Client: My target is an AlpA-family transcriptional regulator from Pseudoxanthomonas, possibly just one domain of it: MKSPLSATTAAHVREGERLLRLPQVLAIIPVSRTEWYRRLASGEAPQPVELGPRARAWRLSDVNDYLVRIAARDRSQVGAVTK

My starting design is a 72-residue minibinder: SIEAEIRSARNAAFRRTFLSALRIARASSSAAAKSKAKSMIDDFIENNEEDDEEEGEYPMVYVRLRRWIDSQ

Modelled complex:
């Protein structure tokens, strides 16, 4: 018996099931829409969950993990500066 | 197929630009051809991003074509 995909509610959704639409993602990762799509294309940004043909969202946990990765990479990758 | 996705887009300038980029990248896998193809579609998206008040379909066609170009 399915119940409560009521669109509310953090109570039912495990932390990883919180889904963000693109404006919410960009509020967390303040890049332009175009830059976000470039990062999706290169494989740098986390892949969205497809909700439908014109609807997609990103897991909050994936967005946070990405932030941690780029922050850690920026800090520790400074040593690989020979580029 | 990515060509079919491009052809189904409603905007003619989008179709024209993205098909041209696809042809360039199909004709050569050189870094120069890939860079030119990517530059064409990057420029289109930058110049047209305000048309998209909801995500729309252009951004994901762009993502898929850019990935495909890099994979060639």
């Amino acid at each position: 018996m399915k119940s409560p995909l009521s669109a509310t509610t953090a109570a039912h959704v495990r932390e990883g099931e919180r889904l963000l639409r693109l404006p919410q993602v960009l509020a967390i990762i303040p890049v332009s829409r175009t830059e976000w799509y470039r990062r999706l294309a290169s494989g740098e940004a986390p892949q969205p969950v497809e909700l439908g043909p014109r609807a997609r969202a990103w897991r909050l946990s994936d967005v946070n993990d990405y932030l941690v990765r780029i922050a850690a990479r920026d800090r520790s990758q400074v040593g690989a500066v020979t580029k | 197929s990515i060509e079919a996705e491009i052809r189904s887009a409603r905007n003619a300038a989008f179709r024209r630009t993205f098909l041209s980029a696809l042809r360039i990248a199909r004709a050569s896998s050189s870094a120069a051809a890939k860079s030119k193809a990517k530059s064409m579609i990057d420029d289109f998206i930058e110049n047209n991003e305000e048309d998209d008040e909801e995500e729309g379909e252009y951004p994901m066609v762009y993502v898929r074509l850019r990935r495909w170009i890099d994979s060639q």

Where do they meet?

Consultant: The binder's third and fourth helices and the loop between them face a mainly helical patch of the target, including Leu22, Thr34, Tyr37, Arg38, Leu40 and Ala41, with Arg56 on a nearby strand. Every structure and effect here is predicted, with no input from binding measurements. Each mutant is compared with the parent sequence, meaning the best design so far.

Client: What's the binding verdict on Y58T?

Consultant: Indifferent: no real change is predicted. Neither tyrosine nor threonine at this fourth-helix position keeps steady contact with the target. Binder Asn48 and Glu55 gain polar contacts, but to no net benefit, so the parent stays.

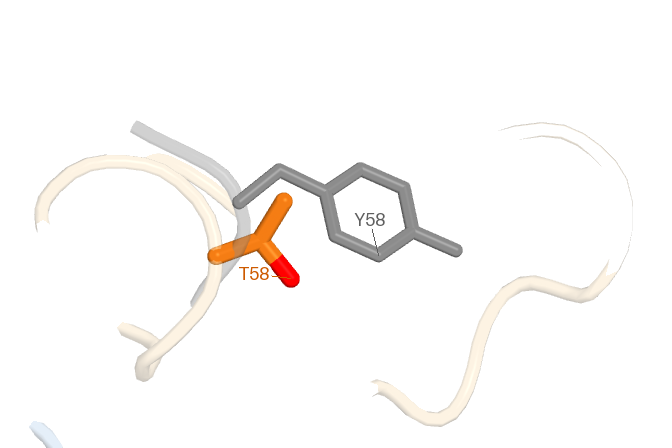
Y58T, with the old side chain gray and the new one orange; target residues, blue in these views, are too distant to appear. Dashes in these pictures mark polar contacts in a single prediction; the text counts only contacts that most of the models share.

Client: Evaluate E46K: better binder, worse binder, or equivalent?

Consultant: Equivalent, as modelled. In the binder's third helix, Glu46 rests against target Thr34, which lysine only grazes. Binder Glu55 gains a hydrogen bond to the backbone of target Leu22. The charge reversal seems tolerated, but isn't kept.

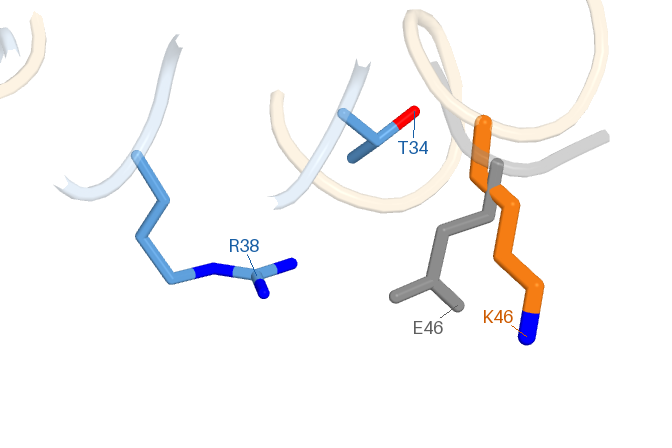
E46K beside target Thr34 and Arg38.

Client: Do M60F and Y62L together hurt or help binding?

Consultant: They are predicted to hurt. In the parent's fourth helix, Met60 lies against target Arg56, and Tyr62 against target Tyr37. The mutant can't be placed reliably on the target. Losing an aromatic partner for Tyr37 may matter, but either change could be responsible.

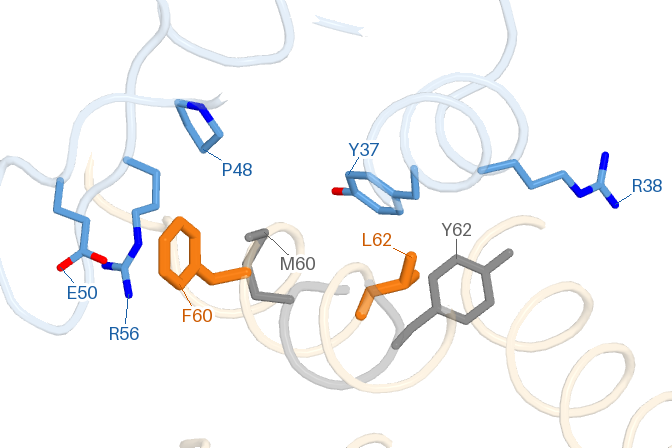
M60F and Y62L with target Tyr37, Arg38, Pro48, Glu50 and Arg56.

Client: Should I prioritize I45T?

Consultant: No particular reason; expected binding is unchanged. The smaller, more polar threonine touches target Thr34 from the third helix just as isoleucine does. Binder Glu50 adds a backbone hydrogen bond to target Arg33, without a net gain. We keep the starting sequence.

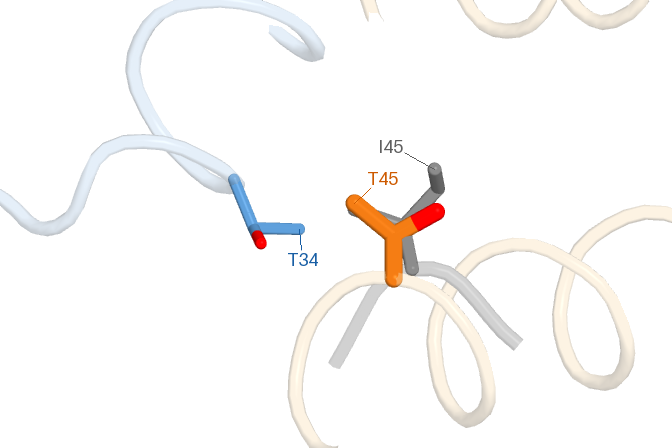
I45T next to target Thr34.

Client: Up, down, or flat: how does E55Q affect binding?

Consultant: Up, in the prediction. Glu55 lies against target Leu22, whereas glutamine only brushes it and target Arg21, Pro23 and Arg54. The binder shifts: its Asp42 reaches target Thr34 as its Glu46 loses that packing, and its Ile45 meets target Tyr37 and makes a backbone hydrogen bond to Arg33. The benefit probably comes from this repositioning. This mutant becomes the parent.

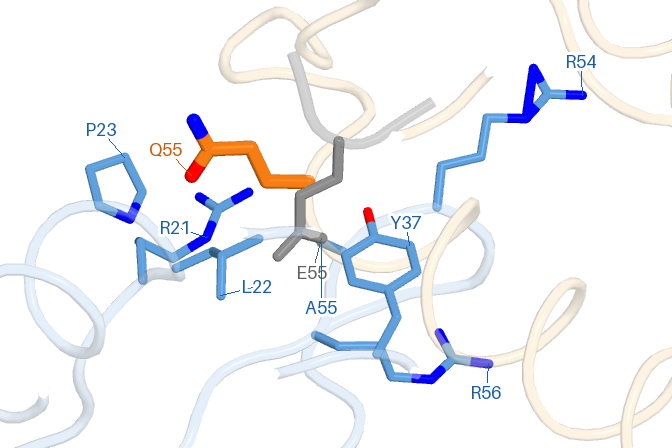
E55Q among target Arg21, Leu22, Pro23, Tyr37 and Arg54.

Client: Does E46F improve complementarity at the interface?

Consultant: No, predicted binding worsens sharply. In this parent, binder Glu46 hydrogen-bonds through its backbone to target Thr34; with phenylalanine, no dependable complex emerges. Lysine was tolerated in the earlier pose, so the trouble may be a bulky ring at this polar spot.

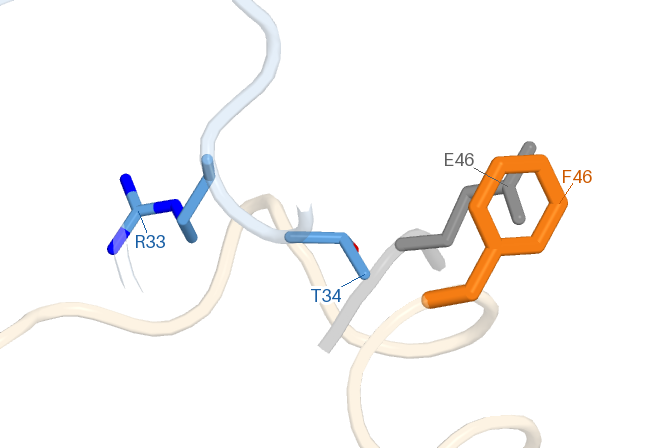
E46F near target Arg33 and Thr34.

Client: What's the verdict on P59M?

Consultant: Favorable: much stronger predicted binding. Binder Pro59 touches only target Tyr37, while methionine also reaches Leu40, Arg56 and Trp58. Its long, flexible, nonpolar side chain appears to fill a largely hydrophobic pocket, and removing proline may also steady the fourth helix. Binder Gln55 now settles against target Leu22. This is the new parent.

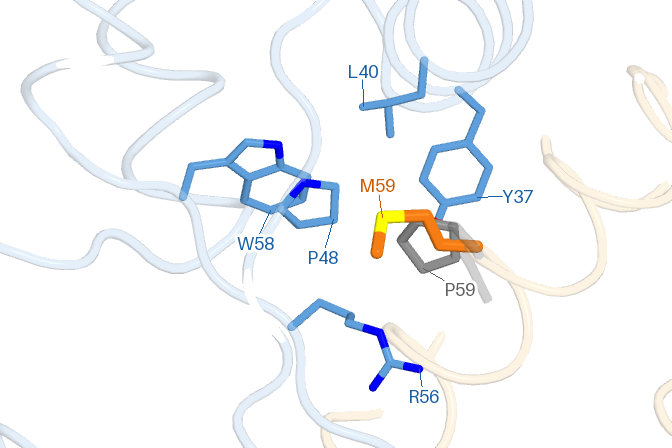
P59M with target Tyr37, Leu40, Pro48, Arg56 and Trp58.

Client: Is a mutant with E50P, Q55E and M60E better, worse, or equivalent?

Consultant: A better binder, by prediction. In the binder's loop, Pro50 stays against target Arg33 but gives up glutamate's salt bridge to it and hydrogen bond to target Tyr37. Restored Glu55 now bonds to Tyr37 while still touching target Leu22, and binder Glu60 adds a salt bridge to target Arg56. Binder Glu49 also meets Arg33, though Asp42 loses packing against target Arg38.

Acids suit this arginine-rich surface, and proline may stiffen the loop, but no single change can take the credit. All three carry forward.

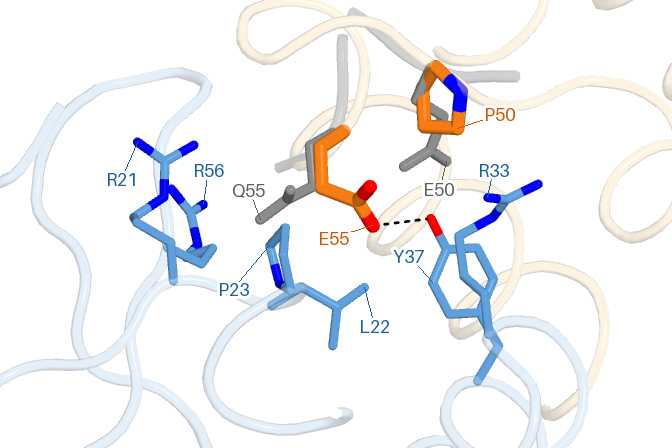
Q55E and E50P near target Leu22, Arg33, Tyr37 and Arg56.

Client: Do D42Y, P50D and Y62D hurt or help?

Consultant: They hurt badly in the prediction, leaving the binder's placement uncertain. In the parent, Asp42 touches target Thr34 and forms a salt bridge with Arg38, Pro50 meets target Arg33, and Tyr62 lies against target Tyr37 and Arg38. Removing an ion pair and an aromatic contact together is plausibly costly, though their shares are unknown.

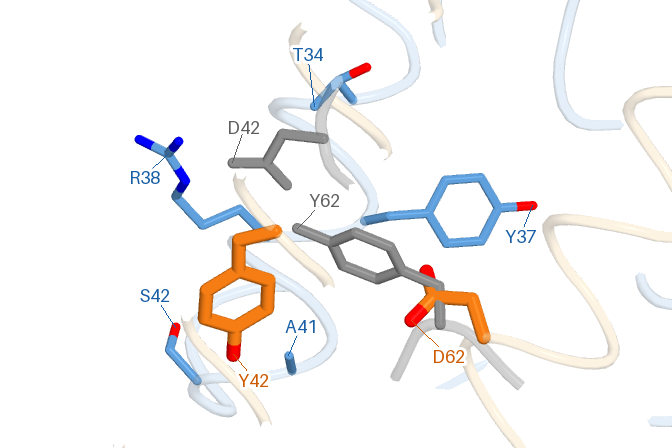
D42Y and Y62D with target Thr34, Tyr37, Arg38 and Ala41.

Client: Should I prioritize P50R with Y62L?

Consultant: No, deprioritize it; expected binding falls steeply. Binder Arg50 brings positive charge close to target Arg33, and Leu62 keeps contact with target Tyr37 but loses Arg38. Binder Glu46 and Asn48 lose backbone hydrogen bonds to target Thr34 and Arg33, and Glu49 leaves Arg33. Repulsion and reduced packing could both contribute.

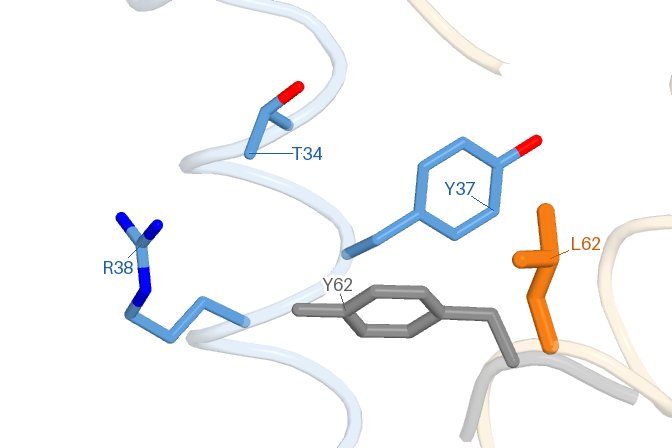
Y62L beside target Thr34, Tyr37 and Arg38.

Client: Up, down, or flat for P50I with E55I?

Consultant: Far down, as computed, with no trustworthy bound arrangement. Isoleucine can't reproduce the hydrogen bond from binder Glu55 to target Tyr37, nor restrain the loop beside target Arg33 as proline does. Either loss might explain it.

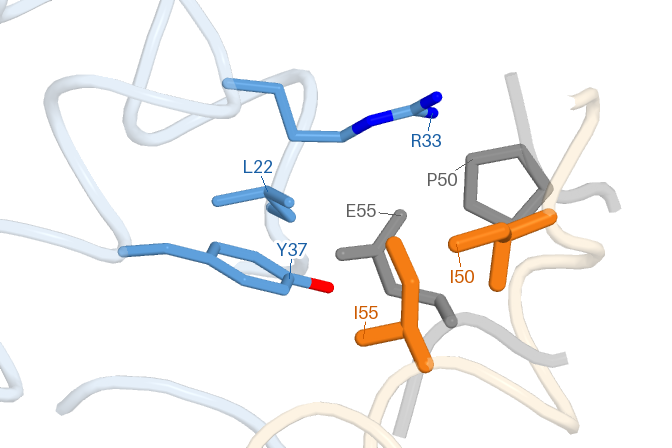
E55I and P50I with target Leu22, Arg33 and Tyr37.

Client: Do D52Q and Y62Q improve complementarity?

Consultant: No, modelled binding is much worse, and the complex is poorly defined. Binder Asp52, early in the fourth helix, has a backbone hydrogen bond to target Arg21, which glutamine could in principle keep. Losing the Tyr62 ring against target Tyr37 and Arg38 is a likely cause, but this pair doesn't isolate it.

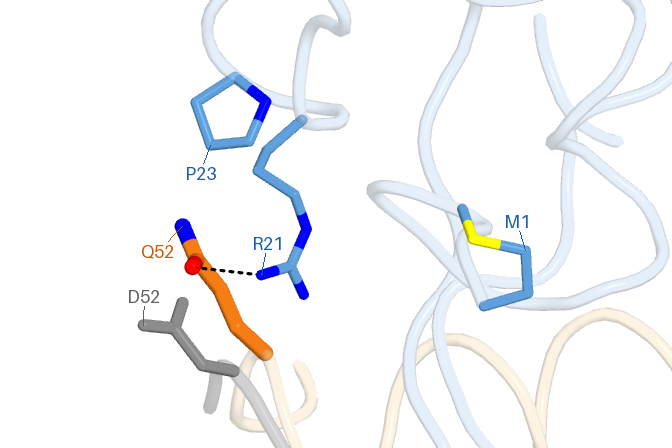
D52Q near target Met1, Arg21 and Pro23.

Client: What's the verdict on D42R?

Consultant: Unfavorable: much weaker predicted binding. Arginine still touches target Thr34 from the third helix, but the salt bridge to target Arg38 disappears. Binder Tyr62 also loses Arg38, and Glu46 trades its backbone hydrogen bond to Thr34 for simple packing. This lone change suggests that Arg38 needs an acidic partner here.

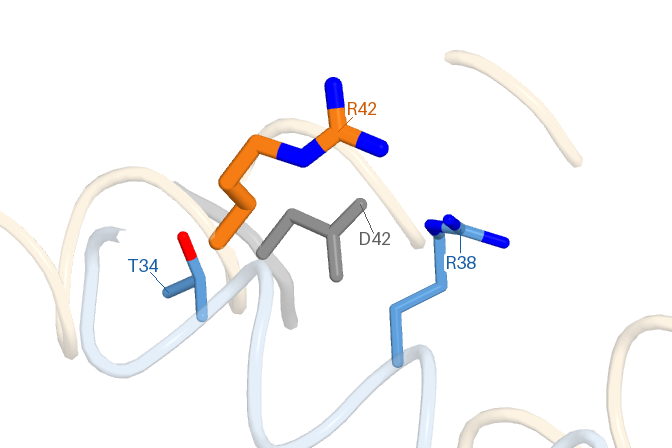
D42R beside target Thr34 and Arg38.

Client: Evaluate E57R with R67K: better, worse, or equivalent?

Consultant: Equivalent, by prediction. Binder position 57 loses its salt bridge to target Arg54 and hardly reaches it. Lys67 still touches target Ala41 but lacks arginine's hydrogen bonding to the backbone of Leu40 and Ala41. These fourth-helix bonds seem dispensable, though the parent stays.

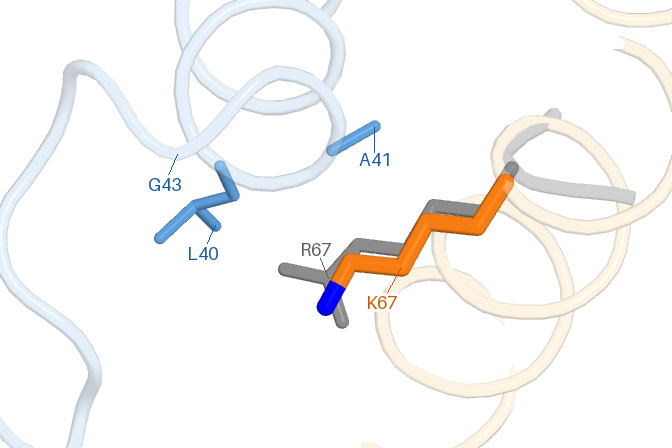
R67K with target Leu40, Ala41 and Gly43.

Client: Do E49P and G56A hurt or help?

Consultant: They are predicted to help. Binder Ala56 rests against target Arg54, which glycine only skims, while Pro49 in the loop has less contact with target Arg33 than glutamate. Binder Glu55 gains packing and a salt bridge with Arg33. Against that, Ile45 and Glu46 lose their backbone hydrogen bonds, and Ile45 leaves target Thr34. Alanine favors a helix and proline restricts a loop, so either may help hold the bound shape. The pair joins the parent sequence.

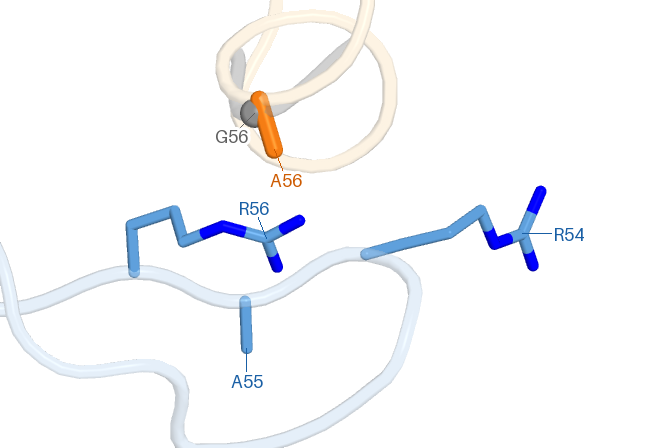
G56A near target Arg54, Ala55 and Arg56.

Client: Should I prioritize A13S?

Consultant: No particular reason; predicted binding is about the same. This position is in the binder's second helix, where neither residue has lasting contact with the target. Alanine stays.

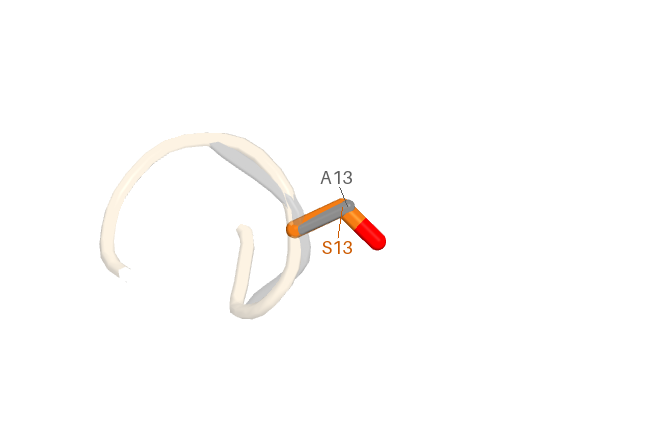
A13S, with no target residue near enough to draw.

Client: Up, down, or flat for P50K, E55S and M59I?

Consultant: Far down in the prediction, with no convincing placement. Lysine would put positive charge by target Arg33, serine is too short and uncharged to replace Glu55's bonds to target Arg33 and Tyr37, and branched isoleucine may fit the pocket less well than methionine. Their effects can't be separated.

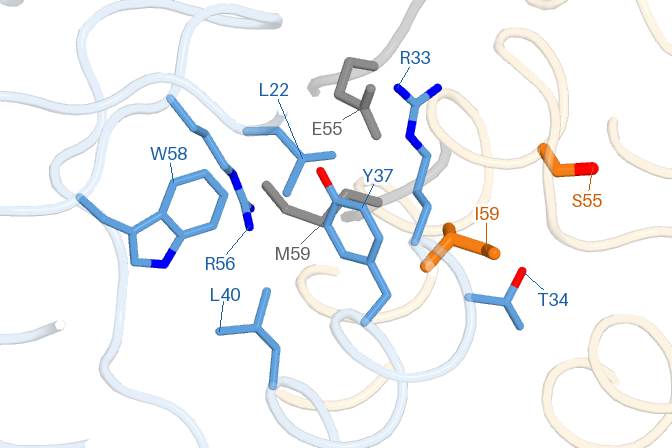
M59I and E55S with target Leu22, Arg33, Tyr37, Leu40, Arg56 and Trp58.

Client: Does Y62R improve complementarity?

Consultant: No, expected binding worsens greatly, and no reliable complex forms in the model. Binder Tyr62 spans target Tyr37 and Arg38; arginine would remove that ring and bring like charge toward Arg38. This change stands alone, and the leucine, aspartate and glutamine mutants also fare worse, consistent with a need for the ring.

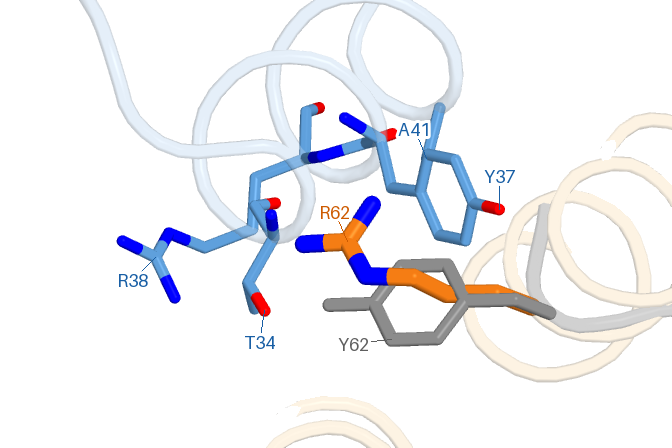
Y62R laid onto the parent's pose, with target Thr34, Tyr37, Arg38 and Ala41.

Client: Which design comes out best?

Consultant: The one carrying E49P, E50P, G56A, P59M and M60E, with position 55 back at glutamate: SIEAEIRSARNAAFRRTFLSALRIARASSSAAAKSKAKSMIDDFIENNPPDDEEEAEYMEVYVRLRRWIDSQ

Its modelled interface is confident, and its predicted binding is far better than the starting design's.

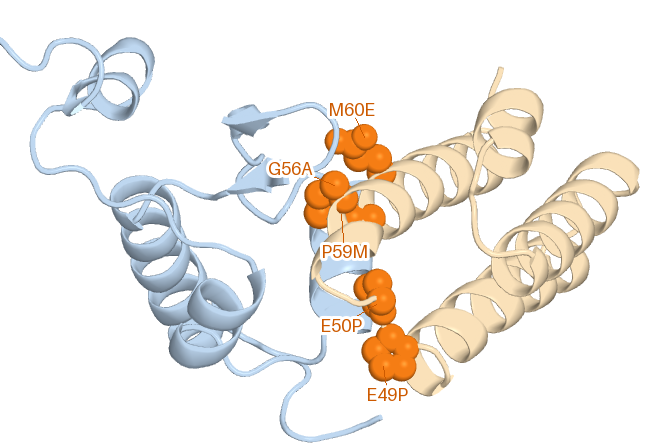
The final complex, with the target pale blue, the binder pale orange and side chains that differ from the start as orange spheres.

Client: So what does this target want from a binder?

Consultant: The predictions favor a nonpolar center bordered by acids. On the binder, that means a long, flexible methionine at 59 reaching target Tyr37, Leu40, Arg56 and Trp58, and tyrosine at 62 against Tyr37 and Arg38. Binder Ile45, Val63, Arg66 and Arg67 extend the packing.

Around them, binder Asp42 pairs with target Arg38, Glu55 with Arg33 and Tyr37, and Glu60 with Arg56. The value of Glu55 depends on context, since glutamine does better in the starting design. Prolines at binder positions 49 and 50 and alanine at 56 are favored too, though, like Glu60, only as parts of combined changes.

The predictions argue against arginine at binder position 42, phenylalanine at 46 and replacing Tyr62. Mutants that give up Pro50 or strip position 55 of its long polar side chain also fare badly, although always with other changes present. Binder positions 13, 57, 58 and 67 appear more forgiving.